# Interface Edits in a Nanobody Designed Against Translation Initiation Factor 5A

The target was translation initiation factor 5A from *Methanosphaera stadtmanae*.

Target sequence: MATKVAEIKTLKQGKYLVLGGEASKITSISTSSPGKHGAAKARIEAVGIFDNQKRSLVKPVNAKVDIPIIDKRVGQVLAIMGEEVQLMDLETYETIDLPIPEDLKGDIAEGKEVEYIEAMGNMKIMRTKGGN

Starting nanobody, numbered sequentially along the chain: EVQLVESGGGLVKPGGSLRLSCAASGRPLSEFVMAWFRQAPGKEREFVSAIYLLGTTSYADSVKGRFTISRDNAKNSLYLQMNSLRAEDTAVYYCAAFYLPYDYTRGRTYQYWGQGTLVTVSS

Modelled complex:
Amino acid sequence: MATKVAEIKTLKQGKYLVLGGEASKITSISTSSPGKHGAAKARIEAVGIFDNQKRSLVKPVNAKVDIPIIDKRVGQVLAIMGEEVQLMDLETYETIDLPIPEDLKGDIAEGKEVEYIEAMGNMKIMRTKGGN
Amino acid sequence: EVQLVESGGGLVKPGGSLRLSCAASGRPLSEFVMAWFRQAPGKEREFVSAIYLLGTTSYADSVKGRFTISRDNAKNSLYLQMNSLRAEDTAVYYCAAFYLPYDYTRGRTYQYWGQGTLVTVSS
Repeated sequence: MATKVAEIKTLKQGKYLVLGGEASKITSISTSSPGKHGAAKARIEAVGIFDNQKRSLVKPVNAKVDIPIIDKRVGQVLAIMGEEVQLMDLETYETIDLPIPEDLKGDIAEGKEVEYIEAMGNMKIMRTKGGN
Repeated sequence: EVQLVESGGGLVKPGGSLRLSCAASGRPLSEFVMAWFRQAPGKEREFVSAIYLLGTTSYADSVKGRFTISRDNAKNSLYLQMNSLRAEDTAVYYCAAFYLPYDYTRGRTYQYWGQGTLVTVSS
């Protein structure tokens, strides 16, 4: 499992962490005042990249969490197969089949380039490149 | 189970033309998405052009308007017509075939590559 460890205090909105075993994108972080002798606590709200589930965490700002290693890739659409596309990764030239996100169904066509990510054994198409 | 052999490379002056061929054996080219790639010395392999099952073609921006991909199903061959050649087009050119899967659960790609043909564009 490709992750690394970081302290919560280094995280900010738009970054990633592992929550509930899932790679999650941080939607908000807030900090509360500590007690007289305690560390400040952070409340993190995040959404799972692959399952879209909302998750939260409250821990001291110096607590350690796992950070997913995100591999951003570009693929070219080779074929459209109902609700999925076959992509060719433009760096490795391996092919993979991925679901078409609902918001991209009108934009996907043979030869179009798409950005997709891989993290913790899962993959997802994120956007079409250049609006093409 | 498909074998691809490229030909037609050579030395050409800037502004010249070449036509590359890729002969396939074993299976019809019509079963594959067919493509050309190239690799210049010291550089990563890059996409040049593809022709898809529905007949759509695509081209890298660097070659658009100068190169034309085509195939002849009767001869089971893929072609790349290269016009207005430039020094930066110097590379080994590879023919590739991408097999489309019949189901969504396989984890491995099926792709076939030729051995390449050298194109040198030089004064």

All structures and effects on binding described here were computed by a predictive model, and none was measured in a laboratory.

## 1. Tyr104Gly

The CDR3 edit Tyr104Gly gave higher predicted affinity than the starting design, and this variant became the reference, the design to be edited and compared against next. The starting nanobody could not be placed reliably on the target, whereas the variant could. Gly104 made no consistent contact, so the benefit may have been indirect, through reduced bulk or the wider range of backbone angles open to glycine.

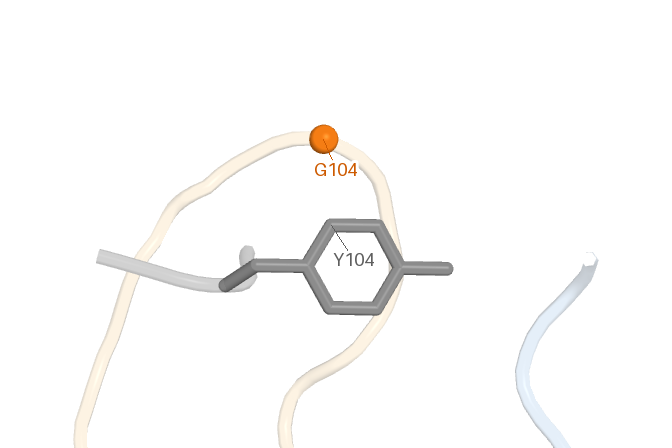
Tyr104Gly, with the old binder overlaid on the new pose; old side chains are gray, new ones orange and target residues blue, though none is near enough to appear here. Throughout, dashed lines are the polar contacts of just the one model drawn; the text counts only contacts that most of the models share.

## 2. Tyr52Arg + Leu54Asn + Tyr102Phe + Gln111Tyr

With Tyr52Arg + Leu54Asn + Tyr102Phe + Gln111Tyr, predicted affinity was far lower. In the reference CDR2, Tyr52 hydrogen-bonded to target Gln76 and lay against target Leu78, Glu110 and Gly111, while Leu54 engaged the same glutamate. In CDR3, Tyr102 touched target Met81 and Gln111 bonded to the backbone of target Tyr93. The variant had no dependable placement. Exchanging the well-connected Tyr52 ring for a flexible, charged side chain was a plausible cause, but was not tested alone.

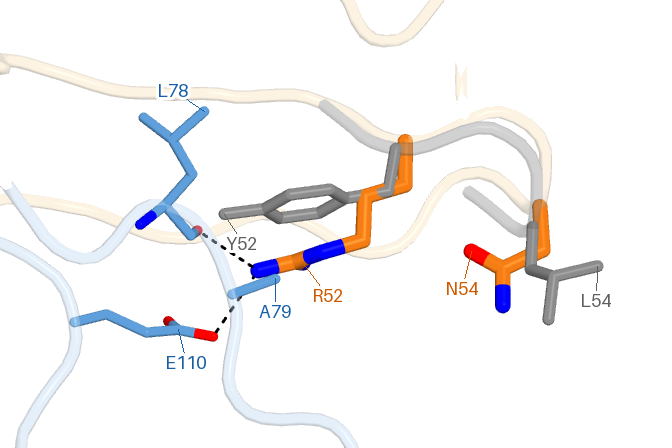
Tyr52Arg + Leu54Asn near target Leu78, Ala79 and Glu110, with the old binder overlaid on the new pose.

## 3. Leu100Pro

Leu100Pro, in CDR3, lowered predicted affinity. The leucine had rested against target Gln86, and after the edit the binding geometry became uncertain. Proline both shortens the side chain and restricts the backbone, and either effect might have unsettled this version of the loop.

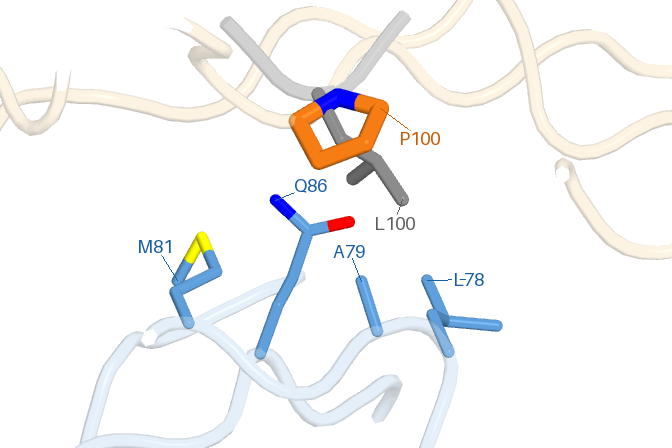
Leu100Pro beside target Leu78, Ala79, Met81 and Gln86.

## 4. Asp103Ser + Thr105Ser

The CDR3 pair Asp103Ser + Thr105Ser had lower predicted affinity than the reference. Neither original residue touched the target consistently, yet the variant could not be docked with confidence. Direct contacts did not explain the result.

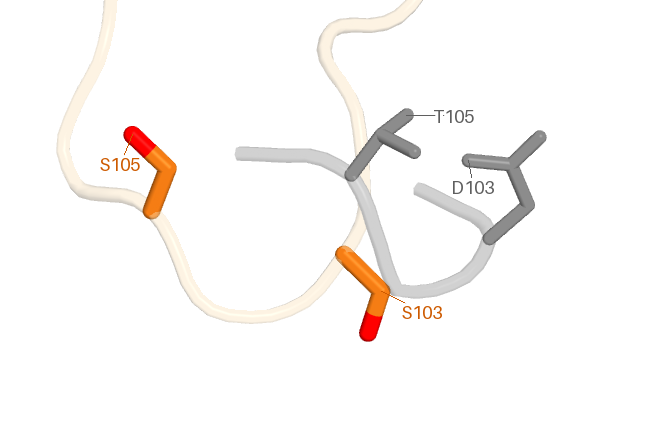
Asp103Ser + Thr105Ser, with the old binder overlaid on the new pose and no target residue close enough to draw.

## 5. Tyr102Arg

Tyr102Arg left predicted affinity about the same and was not retained. The CDR3 tyrosine had leaned on target Met81, whereas arginine found no regular partner. In CDR2, Thr56 gained packing against target Glu110 as Leu54 lost its backbone hydrogen bond to that residue. The aromatic ring at position 102 therefore appeared dispensable.

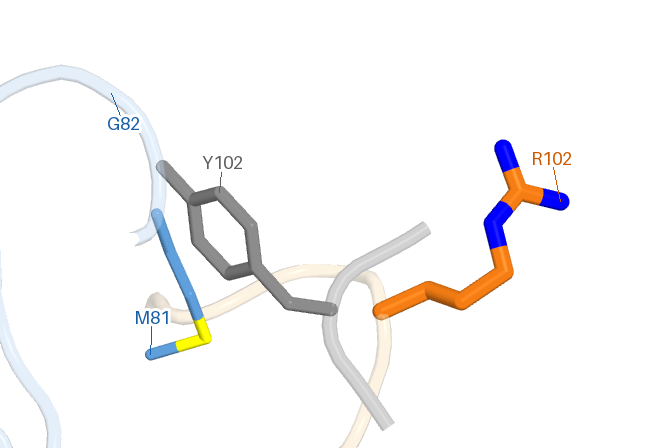
Tyr102Arg beside target Met81 and Gly82.

## 6. Leu54Arg

After Leu54Arg, predicted affinity was essentially unchanged, and the reference stood. Leu54 had met target Glu110 through packing and a backbone hydrogen bond; arginine only grazed it, despite their opposite charges. Binder Tyr52 lost contact with target Leu78, and binder Thr56 lost its bond to target Glu110. New hydrogen bonds from binder Glu46, Thr57 and Arg106 to target Tyr93, Asn132 and Asp97, respectively, may have offset these losses.

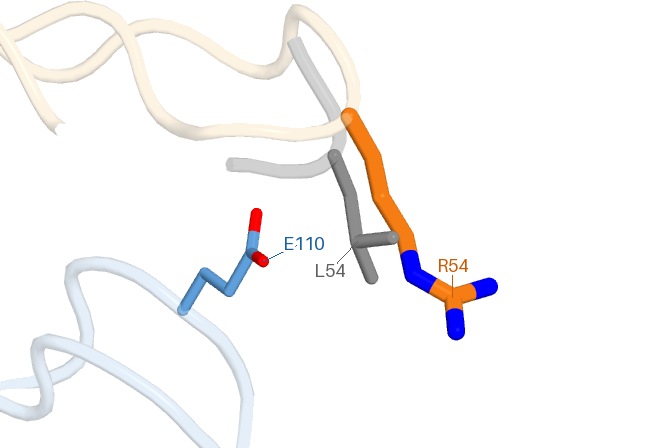
Leu54Arg beside target Glu110.

## 7. Leu54Ser

Leu54Ser produced higher predicted affinity and joined Gly104 in the reference. In place of leucine's packing and backbone bond, serine formed its own hydrogen bond to target Glu110. A short hydroxyl side chain probably suited this carboxylate better than hydrophobic leucine or long, mobile arginine.

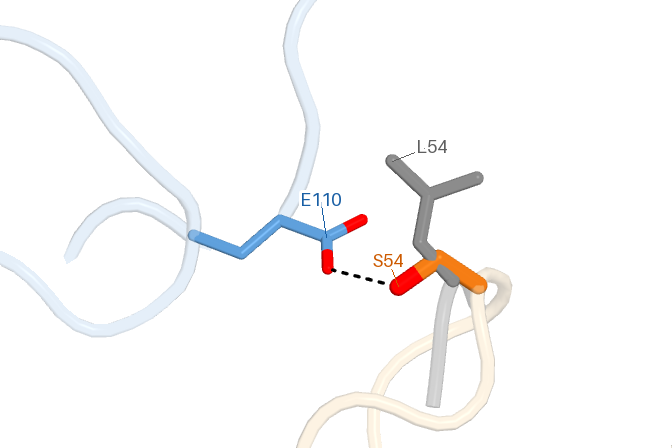
Leu54Ser beside target Glu110.

## 8. Glu31Asp + Phe98Tyr + Tyr99Asp + Tyr102Glu

Combining Glu31Asp + Phe98Tyr + Tyr99Asp + Tyr102Glu made predicted affinity much lower. Binder Phe98 had sat against target Leu78, Met88 and Thr95, and binder Tyr102 against target Met81; Glu31 in CDR1 and Tyr99 in CDR3 had no persistent contacts. No reliable complex emerged. A hydroxyl added at a largely nonpolar patch, or extra negative charge in CDR3, could have been unfavorable, but the effects could not be separated.

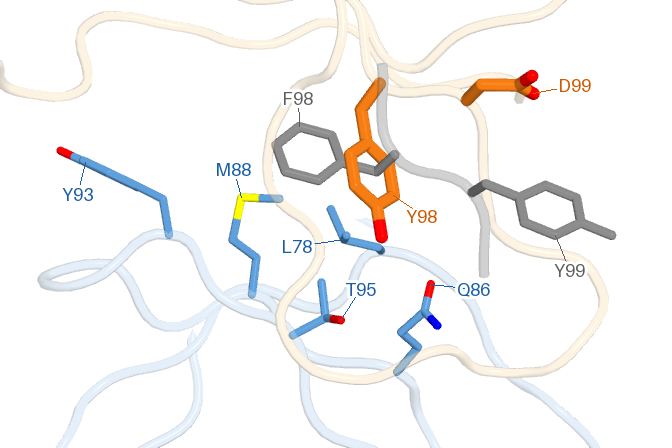
Phe98Tyr + Tyr99Asp with target Leu78, Gln86, Met88, Tyr93 and Thr95.

## 9. Val33Phe + Thr56Arg

For Val33Phe + Thr56Arg, predicted affinity fell far below that of the reference. Val33 in CDR1 had touched target Leu78, and Thr56 in CDR2 had hydrogen-bonded to target Glu110. Both replacements were considerably larger, and the loss of a well-defined pose was consistent with crowding at either site.

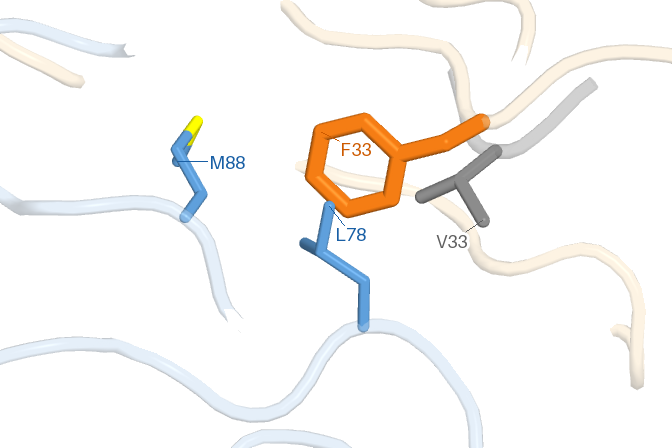
Val33Phe beside target Leu78 and Met88.

## 10. Ser54Ala + Leu100Pro

The variant Ser54Ala + Leu100Pro showed much lower predicted affinity. Alanine lacked the hydroxyl that had bonded to target Glu110, while proline replaced a leucine that now contacted target Leu78 and Gln86. The nanobody's position became uncertain. The missing hydroxyl may have contributed, although its share was unknown.

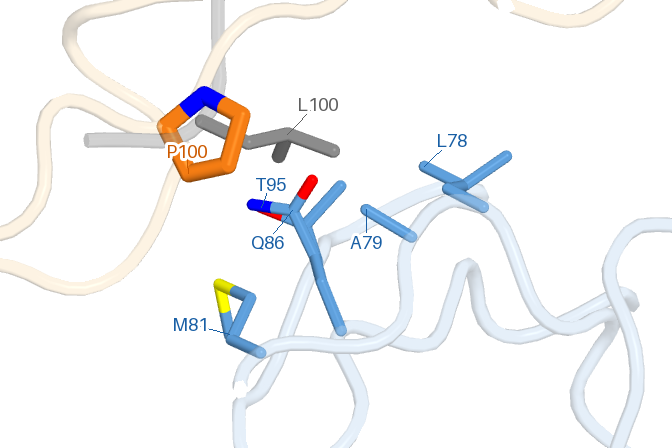
Leu100Pro with target Leu78, Ala79, Met81, Gln86 and Thr95.

## 11. Arg106His + Gln111Ser

Arg106His + Gln111Ser, both in CDR3, resulted in lower predicted affinity. Arg106 had formed a salt bridge with target Glu84; histidine, usually uncharged, instead lay against target Asp97 and bonded to its backbone. The shorter Ser111 did not keep glutamine's bond to the backbone of target Tyr93. Framework residues Arg45 and Phe47 also lost packing on target Tyr93 and Gln76, respectively, and binder Leu100 traded target Leu78 for Met81. The new contacts apparently did not make up for the old.

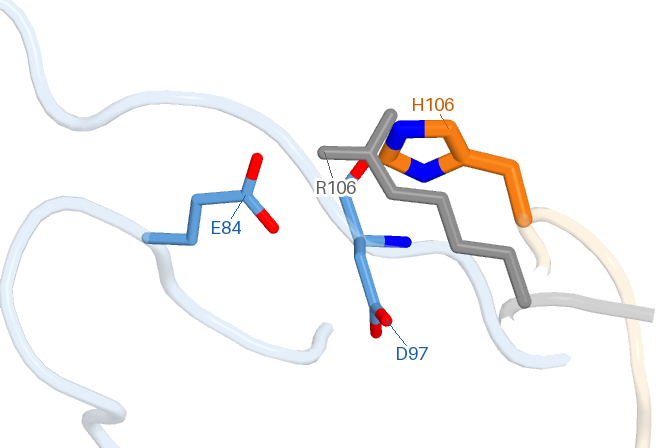
Arg106His with target Glu84 and Asp97.

## 12. Tyr52Leu + Ser54Ala + Phe98Thr + Arg106Tyr

With Tyr52Leu + Ser54Ala + Phe98Thr + Arg106Tyr, predicted affinity dropped steeply. The edits removed the CDR2 hydroxyls that bonded to target Gln76 and Glu110, the ring covering target Leu78, Met88 and Thr95, and the charge paired with target Glu84. The resulting pose was unreliable, and no single loss could be held responsible.

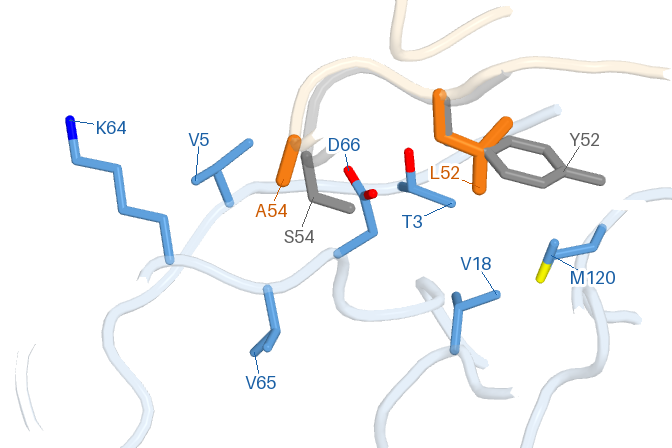
Tyr52Leu + Ser54Ala near target Thr3, Val5, Val18, Lys64, Val65, Asp66 and Met120, with the old binder overlaid on the new pose.

## 13. Val33Met

Val33Met alone gave far lower predicted affinity. Valine had fitted against target Leu78, but with methionine no convincing complex was obtained. Since both are hydrophobic, size or shape was the likelier cause. The result suggested room for only a compact side chain, in agreement with the Phe33 variant.

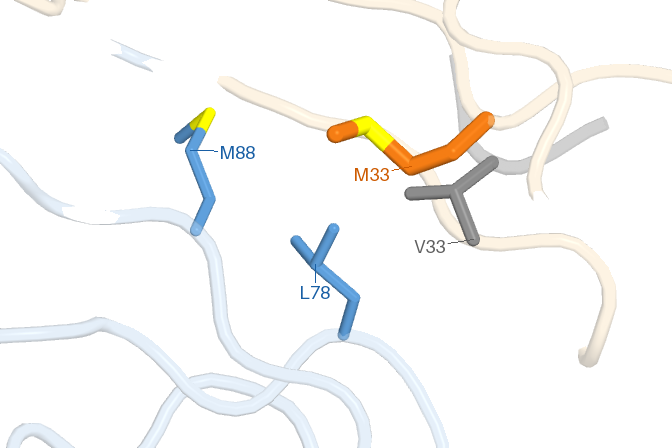
Val33Met beside target Leu78 and Met88.

## 14. Leu100Pro + Thr105Ser

Leu100Pro + Thr105Ser raised predicted affinity, and both edits entered the reference. Where leucine had contacted target Leu78 and Gln86, proline lay against target Ala79. Binder Tyr99 gained a backbone hydrogen bond to target Gln86, and binder Pro101 reached target Met81. Position 105 had no consistent contact before or after.

Each edit had previously appeared in variants with lower predicted affinity, including Leu100Pro alone. The effect of proline thus seemed to depend on context, perhaps on Ser105, Ser54 or both.

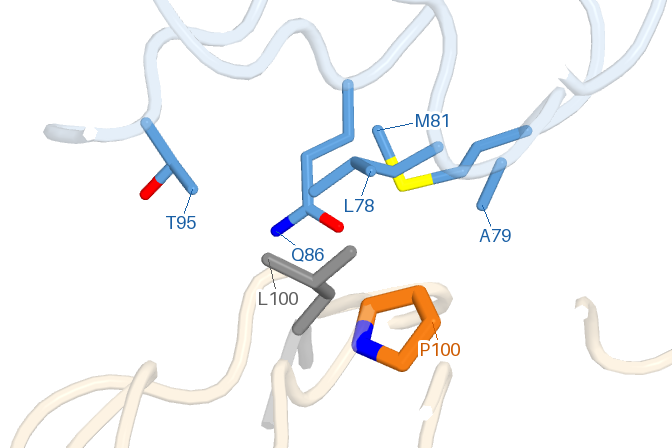
Leu100Pro among target Leu78, Ala79, Met81, Gln86 and Thr95.

## 15. Thr56Ser

The CDR2 edit Thr56Ser led to lower predicted affinity. Threonine had only brushed target Glu110 in this reference, whereas serine hydrogen-bonded to it. Binder Glu46 also gained a bond to target Tyr93, and binder Thr109 engaged target Gln86 and Thr95. In CDR3, however, Tyr99 lost its bond to target Gln86, and Pro101 and Tyr102 both left target Met81. These losses may have outweighed the added contacts.

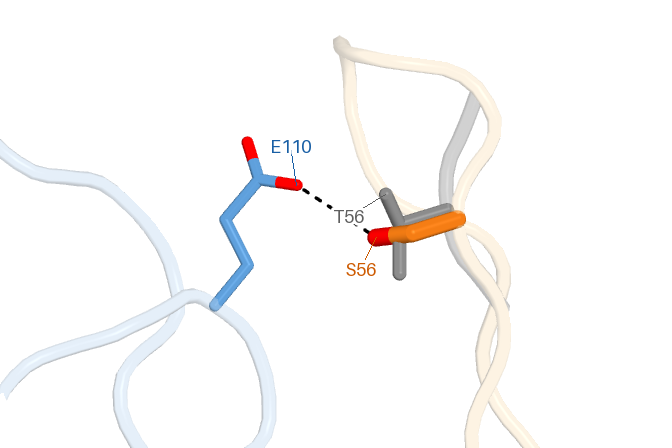
Thr56Ser beside target Glu110.

## 16. Leu29Ile + Ser54Ala + Phe98Thr + Tyr99Asp

Leu29Ile + Ser54Ala + Phe98Thr + Tyr99Asp yielded much lower predicted affinity. Leu29 in CDR1 had no regular target partner, but Ser54 had bonded to target Glu110, Phe98 had covered target Leu78, Met88 and Thr95, and the Tyr99 backbone had bonded to target Gln86. The variant lacked a trustworthy pose, possibly because a hydroxyl and a packing ring were removed with nothing to replace them.

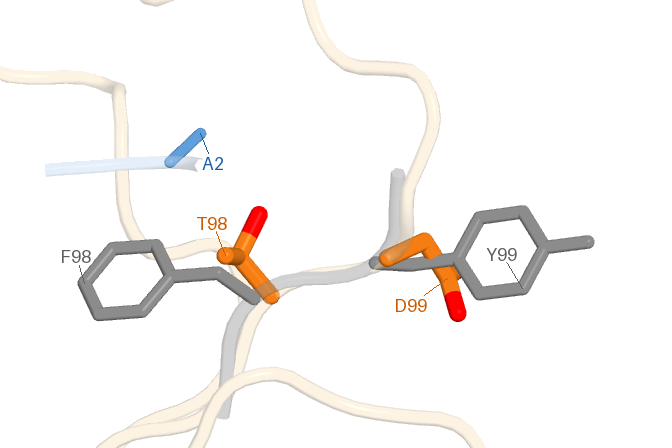
Phe98Thr + Tyr99Asp near target Ala2, with the old binder overlaid on the new pose.

## 17. Phe98Thr + Tyr102Glu + Asp103Ser + Tyr110Phe

The CDR3 edits Phe98Thr + Tyr102Glu + Asp103Ser + Tyr110Phe gave slightly higher predicted affinity and were carried forward together. Thr98 only skimmed target Leu78 and Gln86. Binder Phe110, however, took over the former Phe98 contacts with target Leu78, Met88 and Thr95, whereas Tyr110 had scarcely reached that threonine. This handover could explain why Phe98Thr was tolerated here, though no edit was isolated.

Glu102 gave up tyrosine's contact with target Met81, and position 103 still had no steady partner. Binder Phe47 shifted its packing from target Gln76 to Tyr93, and Ser54 added a backbone bond to target Glu110. Binder Tyr99 exchanged its bond to target Gln86 for packing against Ala79, while framework Arg45 lost its backbone bond to target Tyr93.

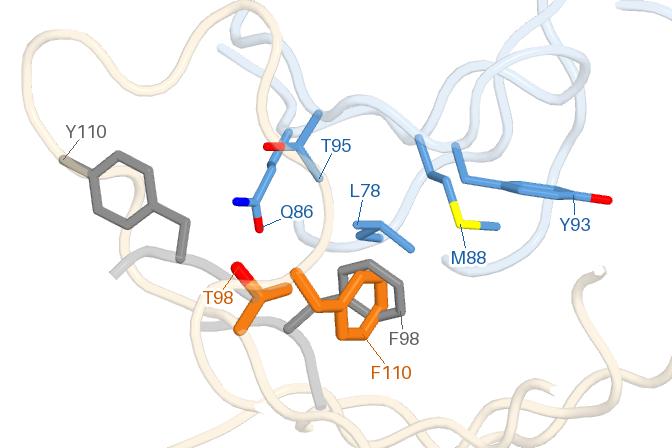
Phe98Thr + Tyr110Phe with target Leu78, Gln86, Met88, Tyr93 and Thr95.

## 18. Thr56Ser

Applied to the new reference, Thr56Ser again lowered predicted affinity. Serine turned a marginal contact with target Glu110 into a hydrogen bond, and binder Tyr99 regained its backbone bond to target Gln86. Binder Pro100 replaced Tyr99 against target Ala79 and Met81, while Pro101 lost that methionine. Both Ser56 variants thus separated binder Pro101 from target Met81, suggesting that the local bond came at a cost to CDR3 packing.

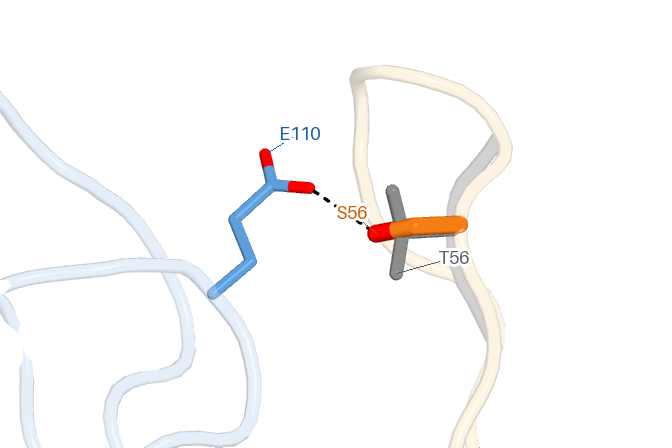
Thr56Ser and the neighboring target Glu110.

## The final design and the preferences of the target

Variant 17 was the best overall, with far higher predicted affinity than the start and an interface modelled with moderate confidence. It carried Leu54Ser + Phe98Thr + Leu100Pro + Tyr102Glu + Asp103Ser + Tyr104Gly + Thr105Ser + Tyr110Phe.

Final sequence: EVQLVESGGGLVKPGGSLRLSCAASGRPLSEFVMAWFRQAPGKEREFVSAIYLSGTTSYADSVKGRFTISRDNAKNSLYLQMNSLRAEDTAVYYCAATYPPESGSRGRTFQYWGQGTLVTVSS

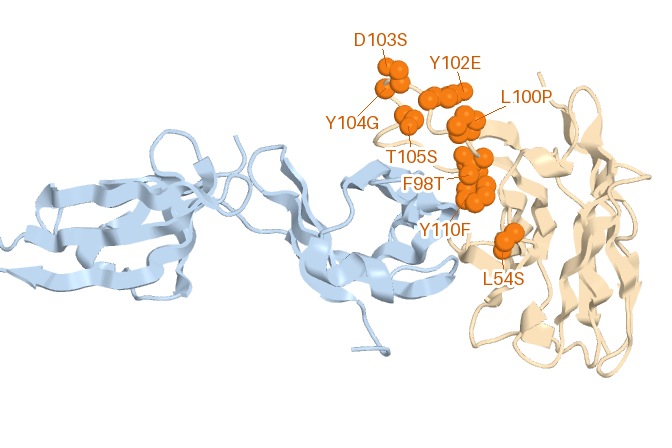
The final complex, with the target pale blue, the binder pale orange and side chains that differ from the start as orange spheres.

The predictions favored nonpolar cover for the target strands bearing Leu78, Met88, Tyr93 and Thr95. The binder supplied it through compact Val33, framework Phe37 and Phe47, and a CDR3 phenylalanine at either 98 or 110. In CDR2, the favored residues were Tyr52, offering a ring for packing and a hydroxyl for target Gln76, and Ser54, a small donor for target Glu110, with threonine preferred to serine at 56.

In CDR3, the predictions favored glycine at 104 and, in the Ser54 and Ser105 background, proline at 100. In the final loop, Tyr99 and Pro101 lay against target Met81, Arg108 paired backbone to backbone with target Thr95, and Thr109 touched target Glu94. Arg106 provided a salt bridge, by then to target Glu118.

The predictions argued against enlarging binder position 33 or shortening Thr56. Less directly, since the evidence came from combined edits, they also disfavored removing the hydroxyls at 52 and 54, placing aspartate at 99, replacing Arg106, or leaving target Leu78 and Met88 without a CDR3 phenylalanine.